Changing a nanobody against a tetratricopeptide repeat protein from Hortaea werneckii

The target is a tetratricopeptide repeat protein from the fungus Hortaea werneckii, and the sequence here may be only one domain of it. Repeats of this family are short paired helices that often serve as docking surfaces for other proteins. The binder is a nanobody, a single antibody domain that reaches its target mostly through three loops, CDR1, CDR2 and CDR3. Everything said here about structure or binding is computed, and no laboratory measurement stands behind any of it.

Target sequence: MPSFLNPHPFRTSTTPKKSPPQQPPKLSSAHIDLWEHAALLYHHFEWHSAIETFQHLFHTLPTSSAEARTRCLLNAGIIQARLGDYALAAQTLEDAARTDAD

Starting nanobody: DVQLQESGGGSVQAGGSLTLSCTASGLILSLYITGWYRQAPGKERELIATISRSGRTLYKDSVQGRFIITRDNTGDNTKSTVTLQMNRLKPEDTAVYYCNTYDVERRESTWGQGTRVTVSS

Co-folded model of the target and the binder:
């Protein structure tokens, strides 16, 4: 069963097989640490804090990291839905869709 | 098997300090997120401090600036230690303190049995 919270969806690679110099920067260890912290919060049922951590991560990620930013909003929206905050969840998921389109 | 053992709890007057230790057997702690939780009487357990796999620390606002989490990163896989230095203790810090490790990839936690901290006014 695929986890809706993947602990390492955007791992930073230390063995660069990709060489194009124009590629966006890889995710920093600070961003990976925050992602893993949000996963820990979710696992320990601190769901409001997990949502806040994903939202913070969304705002601190560079705009060139569209996939990571989209996944932050998807995770936040899914947790909001599990809390029963369906209107808020729908709003968050719409924001994720706009982020993904670009 | 994997075991976490807390020590260093006790009674102290407000304004005092205590150092908690958590010893992990069978784990290399740098492979896990480690942290400290506490549970005060009649309250839910709360996360107060974590140290990430890369060594970055995060604190709950109520303890920021007073508590310091550190990890002994010796590379030896027989014993590893996480420490919580607690300064300027207040009566509201009275709780049982639990050490926790979280395996991000397996989505599994290991908990210690807890150490009691009592802060009297």
């Amino acid at each position: 069963m695929p986890s809706f919270l993947n602990p390492h969806p955007f791992r930073t690679s230390t063995t660069p097989k990709k060489s194009p110099p124009q590629q966006p920067p890889k995710l920093s260890s600070a961003h990976i640490d925050l992602w893993e912290h949000a996963a820990l919060l979710y696992h320990h049922f601190e769901w409001h804090s997990a949502i806040e951590t994903f939202q913070h991560l969304f705002h601190t990620l560079p705009t060139s990291s569209a996939e990571a930013r989209t996944r932050c909003l998807l995770n936040a929206g899914i947790i909001q839905a599990r809390l029963g905050d369906y209107a808020l969840a729908a709003q968050t998921l719409e924001d994720a869709a706009r982020t993904d389109a670009d | 098997d994997v075991q976490l053992q807390e020590s260093g709890g006790g009674s102290v007057q407000a304004g005092g300090s205590l150092t908690l230790s958590c010893t992990a057997s069978g784990l290399i702690l740098s492979l896990y997120i480690t942290g400290w939780y506490r549970q005060a009487p009649g309250k839910e357990r709360e996360l107060i401090a974590t140290i990430s796999r890369s060594g970055r620390t995060l604190y709950k606002d109520s303890v920021q600036g007073r508590f310091i989490i550190t990890r002994d990163n010796t590379g030896d896989n027989t014993k590893s230690t996480v420490t919580l230095q607690m300064n300027r203790l207040k009566p509201e810090d009275t709780a049982v303190y639990y050490c926790n490790t979280y395996d991000v990839e397996r989505r599994e936690s290991t908990w210690g049995q807890g150490t009691r901290v009592t802060v009297s006014s």

Residue numbers simply count along each chain, so they don't follow an antibody numbering scheme.

The site is mostly helical, running from S29 to H44 on the target, with E46 in a loop just beyond. It mixes acids (D33, E36, E46), histidines (H37, H43, H44) and a small greasy patch (A39, L40, L41). In the starting model, the binder's CDR2 works on the first part of this stretch: S52, S54 and R56 all engage D33, R53 pairs with E36, and T50 and L58 rest against H37. CDR3 covers the later part, with Y102 against L40 and H43, and S109 bonded to H44. It also reaches the target's N-terminal tail, where E105 pairs with R11 and R107 bonds to S3. I33 in CDR1 sits over E36 and L40. This design is the first baseline.

We begin in CDR3 with the variant S109L. It is expected to be a much weaker binder, so the baseline keeps its serine. S109 hydrogen-bonds to the target's H44, and the model finds no dependable placement for the leucine variant. A likely reason is that leucine's side chain is purely nonpolar and cannot make that hydrogen bond.

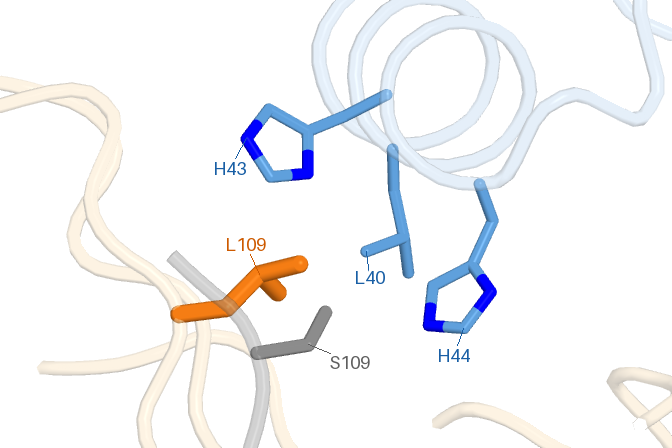
Close-up of S109L with target residues L40, H43 and H44; the old side chain is gray, the new one orange and the target's residues blue. Only one of the repeated predictions is pictured each time, with dashes for its possible hydrogen bonds; some don't hold up in repeat predictions, and the text doesn't count them.

The next variant pairs T50Q in CDR2 with E105L in CDR3. Compared with the baseline, T50Q/E105L is expected to be a much weaker binder, and neither replacement is kept. T50 rests against H37, while E105 forms a salt bridge with R11; neither contact can be relied on in the variant. Leucine has no charge to offer R11, which probably hurts, but the pair doesn't tell us how much each replacement costs.

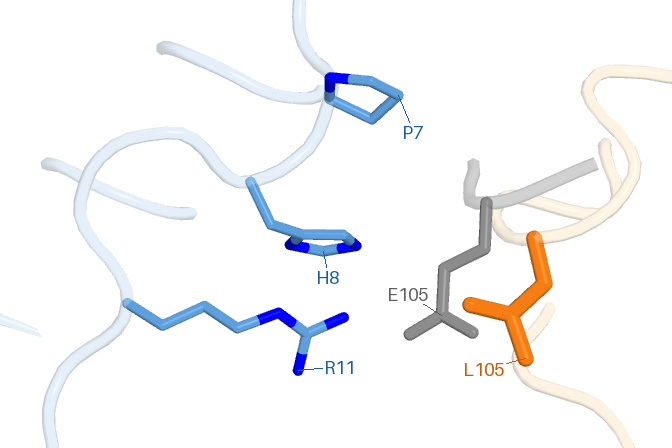
Close-up of E105L, with the variant laid onto the earlier design's pose, and target residues P7, H8 and R11.

Now I33H in CDR1, together with E105T. Again a much weaker binder is expected, and the baseline stands. I33 packs against E36 and L40, and E105 still holds R11 in the baseline; the variant has no trustworthy pose in which to look for either contact. Threonine, like leucine, lacks the negative charge that pairs with R11. Histidine is also more polar than isoleucine, so the two possible costs remain tangled.

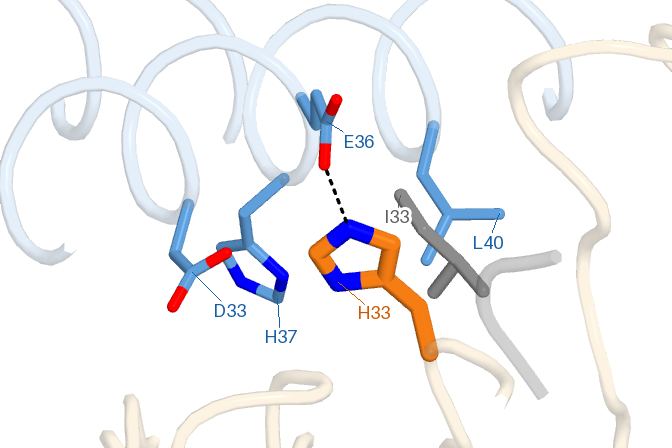
Close-up of I33H with target residues D33, E36, H37 and L40.

The variant E108H changes a CDR3 residue at the edge of the contact. It is expected to be about as strong a binder as the baseline, which therefore stays unchanged. E108 only grazes the target's H43, and the histidine makes no lasting contact at all. With so little interaction there to begin with, there is probably little to lose.

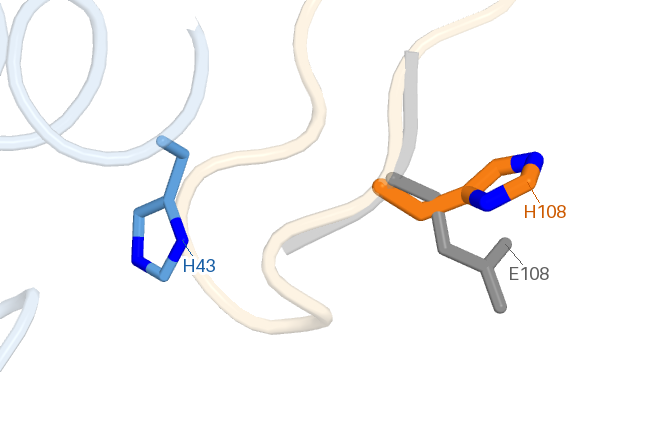
Close-up of E108H with target residue H43.

R56F in CDR2 comes next, joined by N100T in CDR3. The pair is expected to be a much weaker binder, and both original residues stay. R56 is a busy residue: it forms a salt bridge with D33, hydrogen-bonds to S29 and lies against A30. N100 has only a marginal contact with H44. Phenylalanine carries no charge for D33, a plausible cost, though threonine's share is unknown.

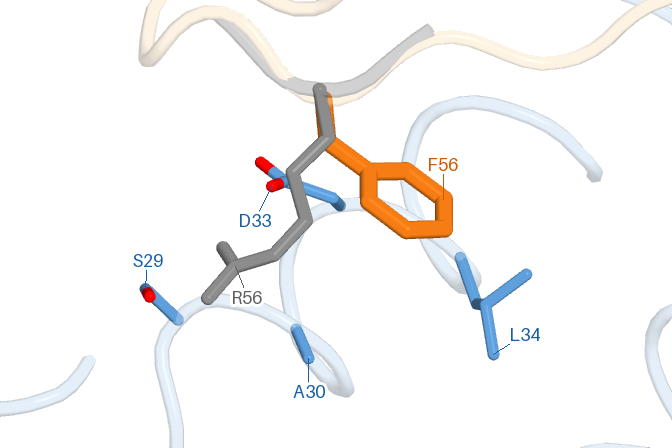
Close-up of R56F, with the variant laid onto the earlier design's pose, and target residues S29, A30, D33 and L34.

The following variant is S54K/R107P, one replacement in CDR2 and one in CDR3. It is expected to be a much weaker binder, so S54 and R107 remain. S54 hydrogen-bonds to D33, and R107 to S3 in the target's tail. The model cannot place the variant with confidence. Lysine is far longer than serine and may not fit so close to D33, but the pair leaves that unproven.

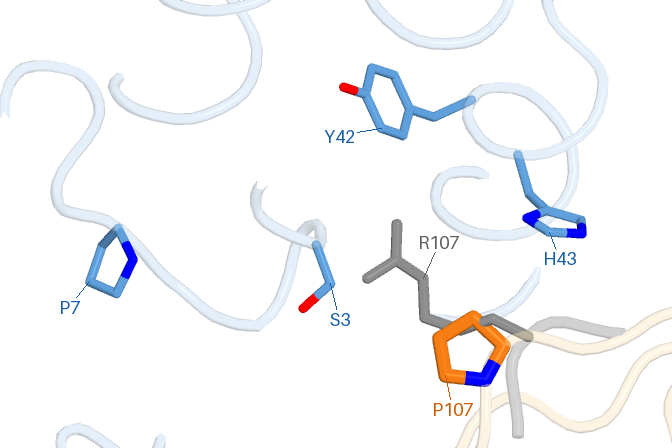
Close-up of R107P with target residues S3, P7, Y42 and H43.

R56F returns, this time with L58I beside it in CDR2. Here the variant is expected to be a weaker binder, by a plain margin rather than a large one, and the baseline holds. The phenylalanine again gives up the positive charge that meets D33. L58 lies against H37, and isoleucine is a close relative of leucine, so the lost charge is the easier suspect. The variant's uncertain pose can't confirm it.

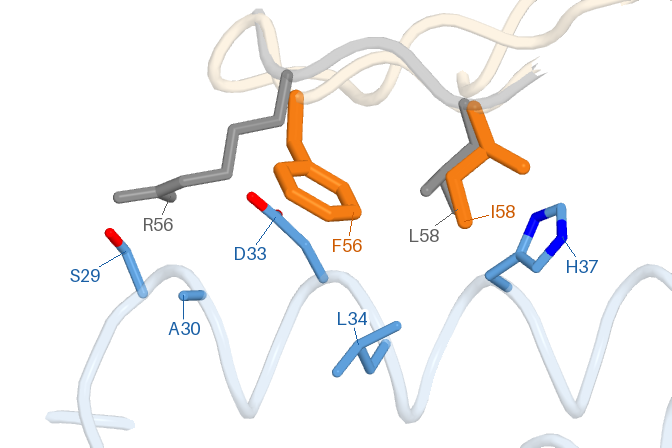
Close-up of R56F and L58I, with the variant laid onto the earlier design's pose, and target residues S29, A30, D33, L34 and H37.

Next is I33R with R53K. Relative to the baseline, this is expected to be a much weaker binder, and neither replacement is adopted. R53 forms a salt bridge with E36 and a hydrogen bond with H8. Lysine keeps the positive charge, so missing charge at 53 is not an obvious explanation. The swap of a compact, nonpolar isoleucine for a long, charged arginine at 33 may matter more, but the two were not tested apart.

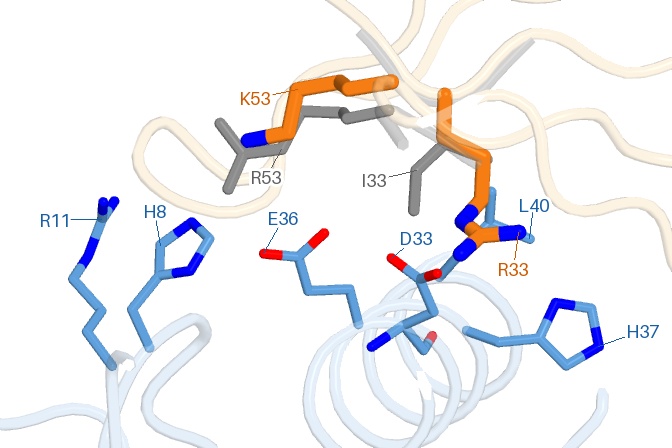
Close-up of I33R and R53K, with the variant laid onto the earlier design's pose, and target residues H8, R11, D33, E36, H37 and L40.

The variant Y102F/R107G makes two replacements in CDR3. It is expected to be a stronger binder and becomes the new baseline, carrying both. Y102 packs against L40 and H43; F102 keeps those neighbors and adds A39. R107 loses its bond to S3, while the backbone of G107 hydrogen-bonds to H43. There are losses too: the backbone bond from L47 to E46, and T50's packing on H37. Phenylalanine is less polar than tyrosine, which probably suits A39 and L40, but the gain belongs to the pair.

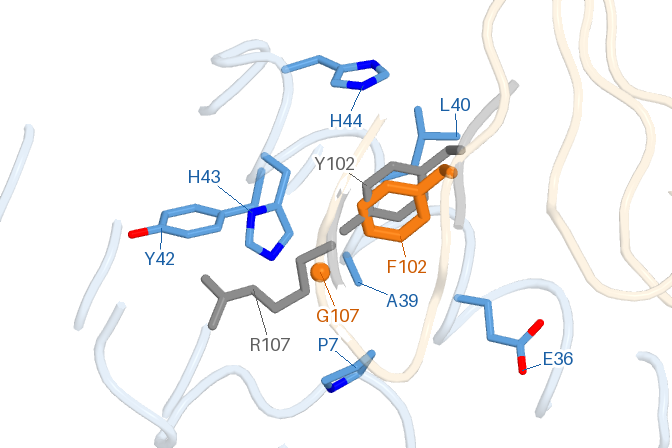
Close-up of Y102F and R107G with target residues P7, E36, A39, L40, Y42, H43 and H44.

On this new baseline, the variant N100D is expected to be a much weaker binder, and N100 stays. The asparagine barely meets H44, and the aspartate variant has no reliable pose. The replacement adds a negative charge at almost unchanged size. Since so little contact is at stake, the contacts don't explain why the predicted loss is so large.

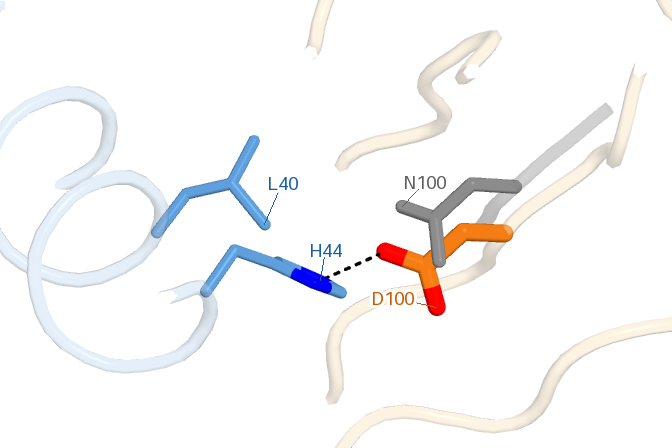
Close-up of N100D with target residues L40 and H44.

The variant F102L tests the newly adopted phenylalanine on its own. A much weaker binder is expected, and F102 remains in the baseline. F102 lies across A39, L40 and H43, and the model loses confidence once leucine takes its place. Leucine is also greasy, so nonpolar character alone seems not to be enough; the flat aromatic ring is probably what counts.

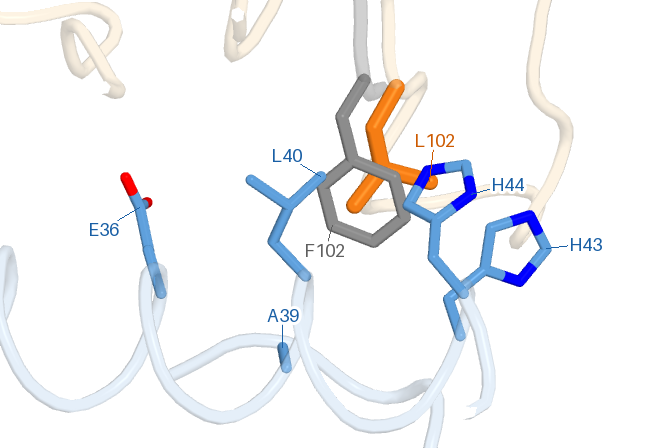
Close-up of F102L with target residues E36, A39, L40, H43 and H44.

L58V, in CDR2, is another single replacement. The variant is expected to be a weaker binder, though not drastically so, and the leucine is retained. Both residues pack against H37, so the contact survives in kind. Valine is smaller, and it probably covers the histidine less well.

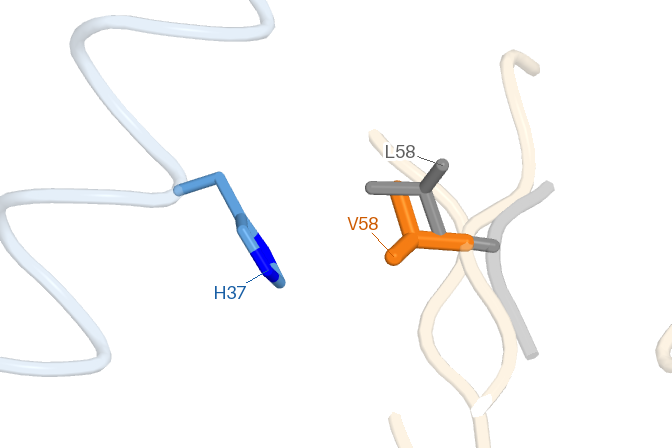
Close-up of L58V with target residue H37.

Then comes S52N with E105H. This variant is expected to be a much weaker binder, and the baseline carries on without it. S52 touches and hydrogen-bonds to D33. Asparagine is polar as well, so the contacts give no clear reason for it to fail. At 105, histidine lacks the glutamate's negative charge for R11, which is the more readable loss, but the pair hides the split.

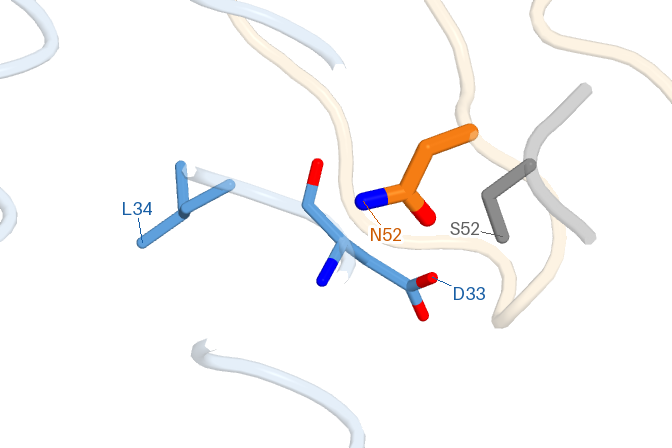
Close-up of S52N with target residues D33 and L34.

I33P in CDR1 and L58A in CDR2 form the next variant. Once more a much weaker binder is expected, and both old residues are kept. I33 covers E36 and L40, and L58 covers H37. Alanine is much smaller than leucine and likely leaves H37 poorly covered; proline's part in the result cannot be separated.

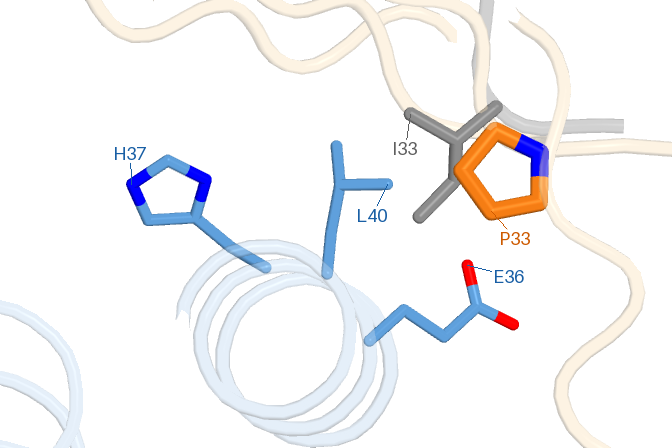
Close-up of I33P with target residues E36, H37 and L40.

The variant I33Y/V104Y puts a tyrosine into CDR1 and another into CDR3. It is expected to be a much weaker binder, and the baseline does not change. I33 meets E36 and L40; V104 meets P7 and E36. Both tyrosines are considerably larger than the residues they replace, so crowding is a reasonable guess, at either position or both.

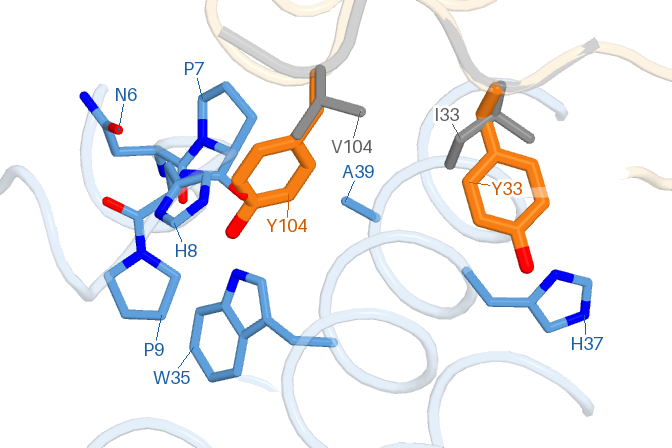
Close-up of V104Y and I33Y, with the variant laid onto the earlier design's pose, and target residues N6, P7, H8, P9, W35, H37 and A39.

S52K arrives with V104M. The variant is expected to be a much weaker binder, leaving S52 and V104 in place. Lysine's positive charge might be thought to suit D33, yet it doesn't rescue this pair. Methionine is longer than valine and may fit less well against P7 and E36, but nothing here isolates it.

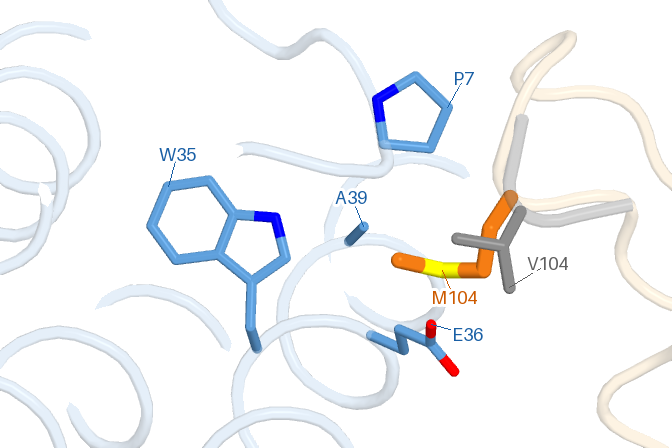
Close-up of V104M, with the variant laid onto the earlier design's pose, and target residues P7, W35, E36 and A39.

Next, R56Y is combined with F102Y, which restores the starting design's tyrosine at 102. Together they are expected to make a much weaker binder, so R56 and F102 stay. Tyrosine at 56 is uncharged and cannot replace the salt bridge to D33, a likely cost. How much the return to Y102 adds is not resolved.

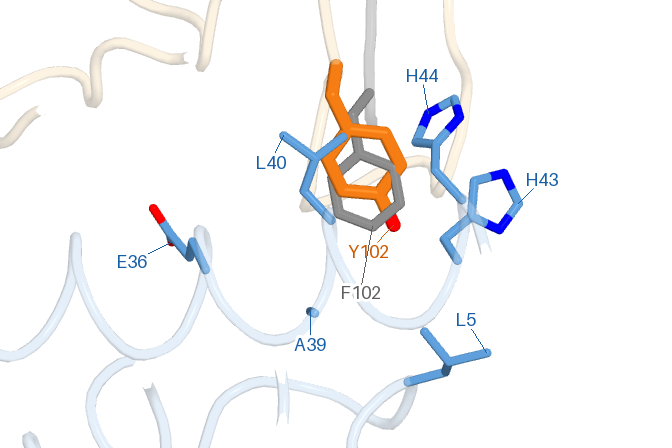
Close-up of F102Y with target residues L5, E36, A39, L40, H43 and H44.

L31D in CDR1 is paired with S52W in CDR2. The variant is expected to be a stronger binder, and both replacements enter the baseline. Position 31 has no steady contact before or after. At 52, the serine's hydrogen bond to D33 gives way to a tryptophan that packs against D33 and H37 and hydrogen-bonds to H37. R56 also gains contact with S29, including a bond to its backbone. The large aromatic surface of W52 is the likelier source of the gain, though D31 is not ruled out.

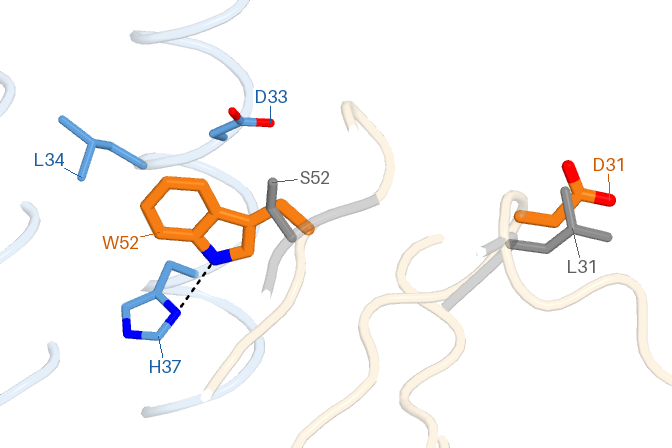
Close-up of S52W and L31D with target residues D33, L34 and H37.

The variant N100F replaces the same CDR3 asparagine seen earlier. It is expected to be a stronger binder, and F100 joins the baseline. Where N100 only brushed H44, phenylalanine packs against both L40 and H44, a good match for a greasy aromatic ring. The whole pose shifts as well: Y37 now packs on and hydrogen-bonds to E46, and R45 bonds to the backbone of H44, while I33 lets go of L40. The gain may therefore come partly from the shift.

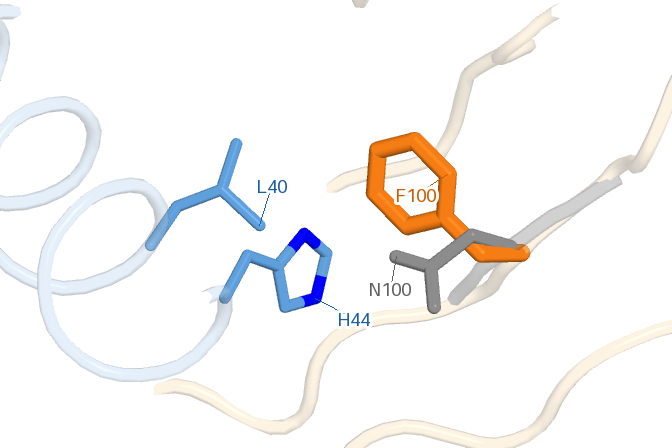
Close-up of N100F, with the old binder laid onto the new pose, and target residues L40 and H44.

That is the last variant, and its baseline is the best design overall. It differs from the start by L31D, S52W, N100F, Y102F and R107G, and is expected to be a much stronger binder than the starting nanobody. Its interface is modelled with confidence.

Best design: DVQLQESGGGSVQAGGSLTLSCTASGLILSDYITGWYRQAPGKERELIATIWRSGRTLYKDSVQGRFIITRDNTGDNTKSTVTLQMNRLKPEDTAVYYCFTFDVERGESTWGQGTRVTVSS

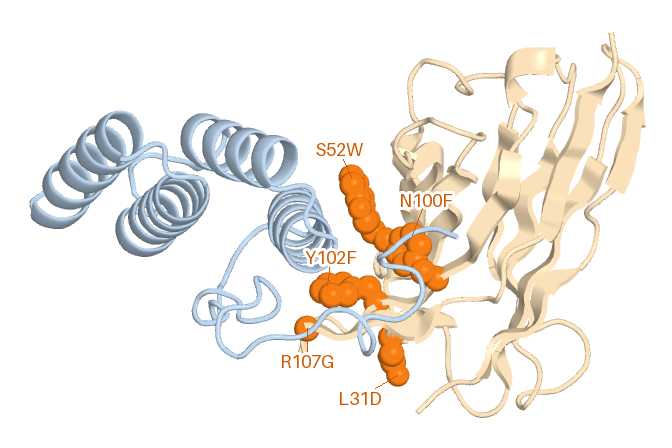
The whole final complex, with the target pale blue, the binder pale orange, and the side chains that differ from the start shown as orange spheres.

So what does this target want from a binder, as far as the predictions go? Around L40, H43 and H44 they favor aromatic rings from CDR3. F102 is the clearest case, since leucine there is predicted to cost a great deal. Position 100 also favors phenylalanine; aspartate fares badly alone, and threonine does so in a pair.

Around D33 and H37, the predictions favor a positive charge at 56, where both aromatic replacements fail, always in company. W52 looks favorable beside them, although it arrived with D31. Leucine suits 58: valine is weaker on its own, and isoleucine and alanine sit in weaker pairs. S54 bonds to D33, and its one replacement, lysine, fails in a pair. R53 pairs with E36, but even lysine there belongs to a failed pair, so charge alone may not be enough.

At the edges, S109 should stay able to hydrogen-bond to H44, and leucine is a poor choice. Keeping I33 and V104 is the cautious course, since every replacement tried falls, though never alone. E105 is similar: each uncharged or histidine replacement sits in a failed pair, yet its salt bridge to R11 is absent from the final interface, so its importance is uncertain. G107 is acceptable alongside F102, and position 108 appears tolerant. Above all, the predictions advise against giving up the charge that faces D33 or the aromatic cover over L40 and its neighboring histidines.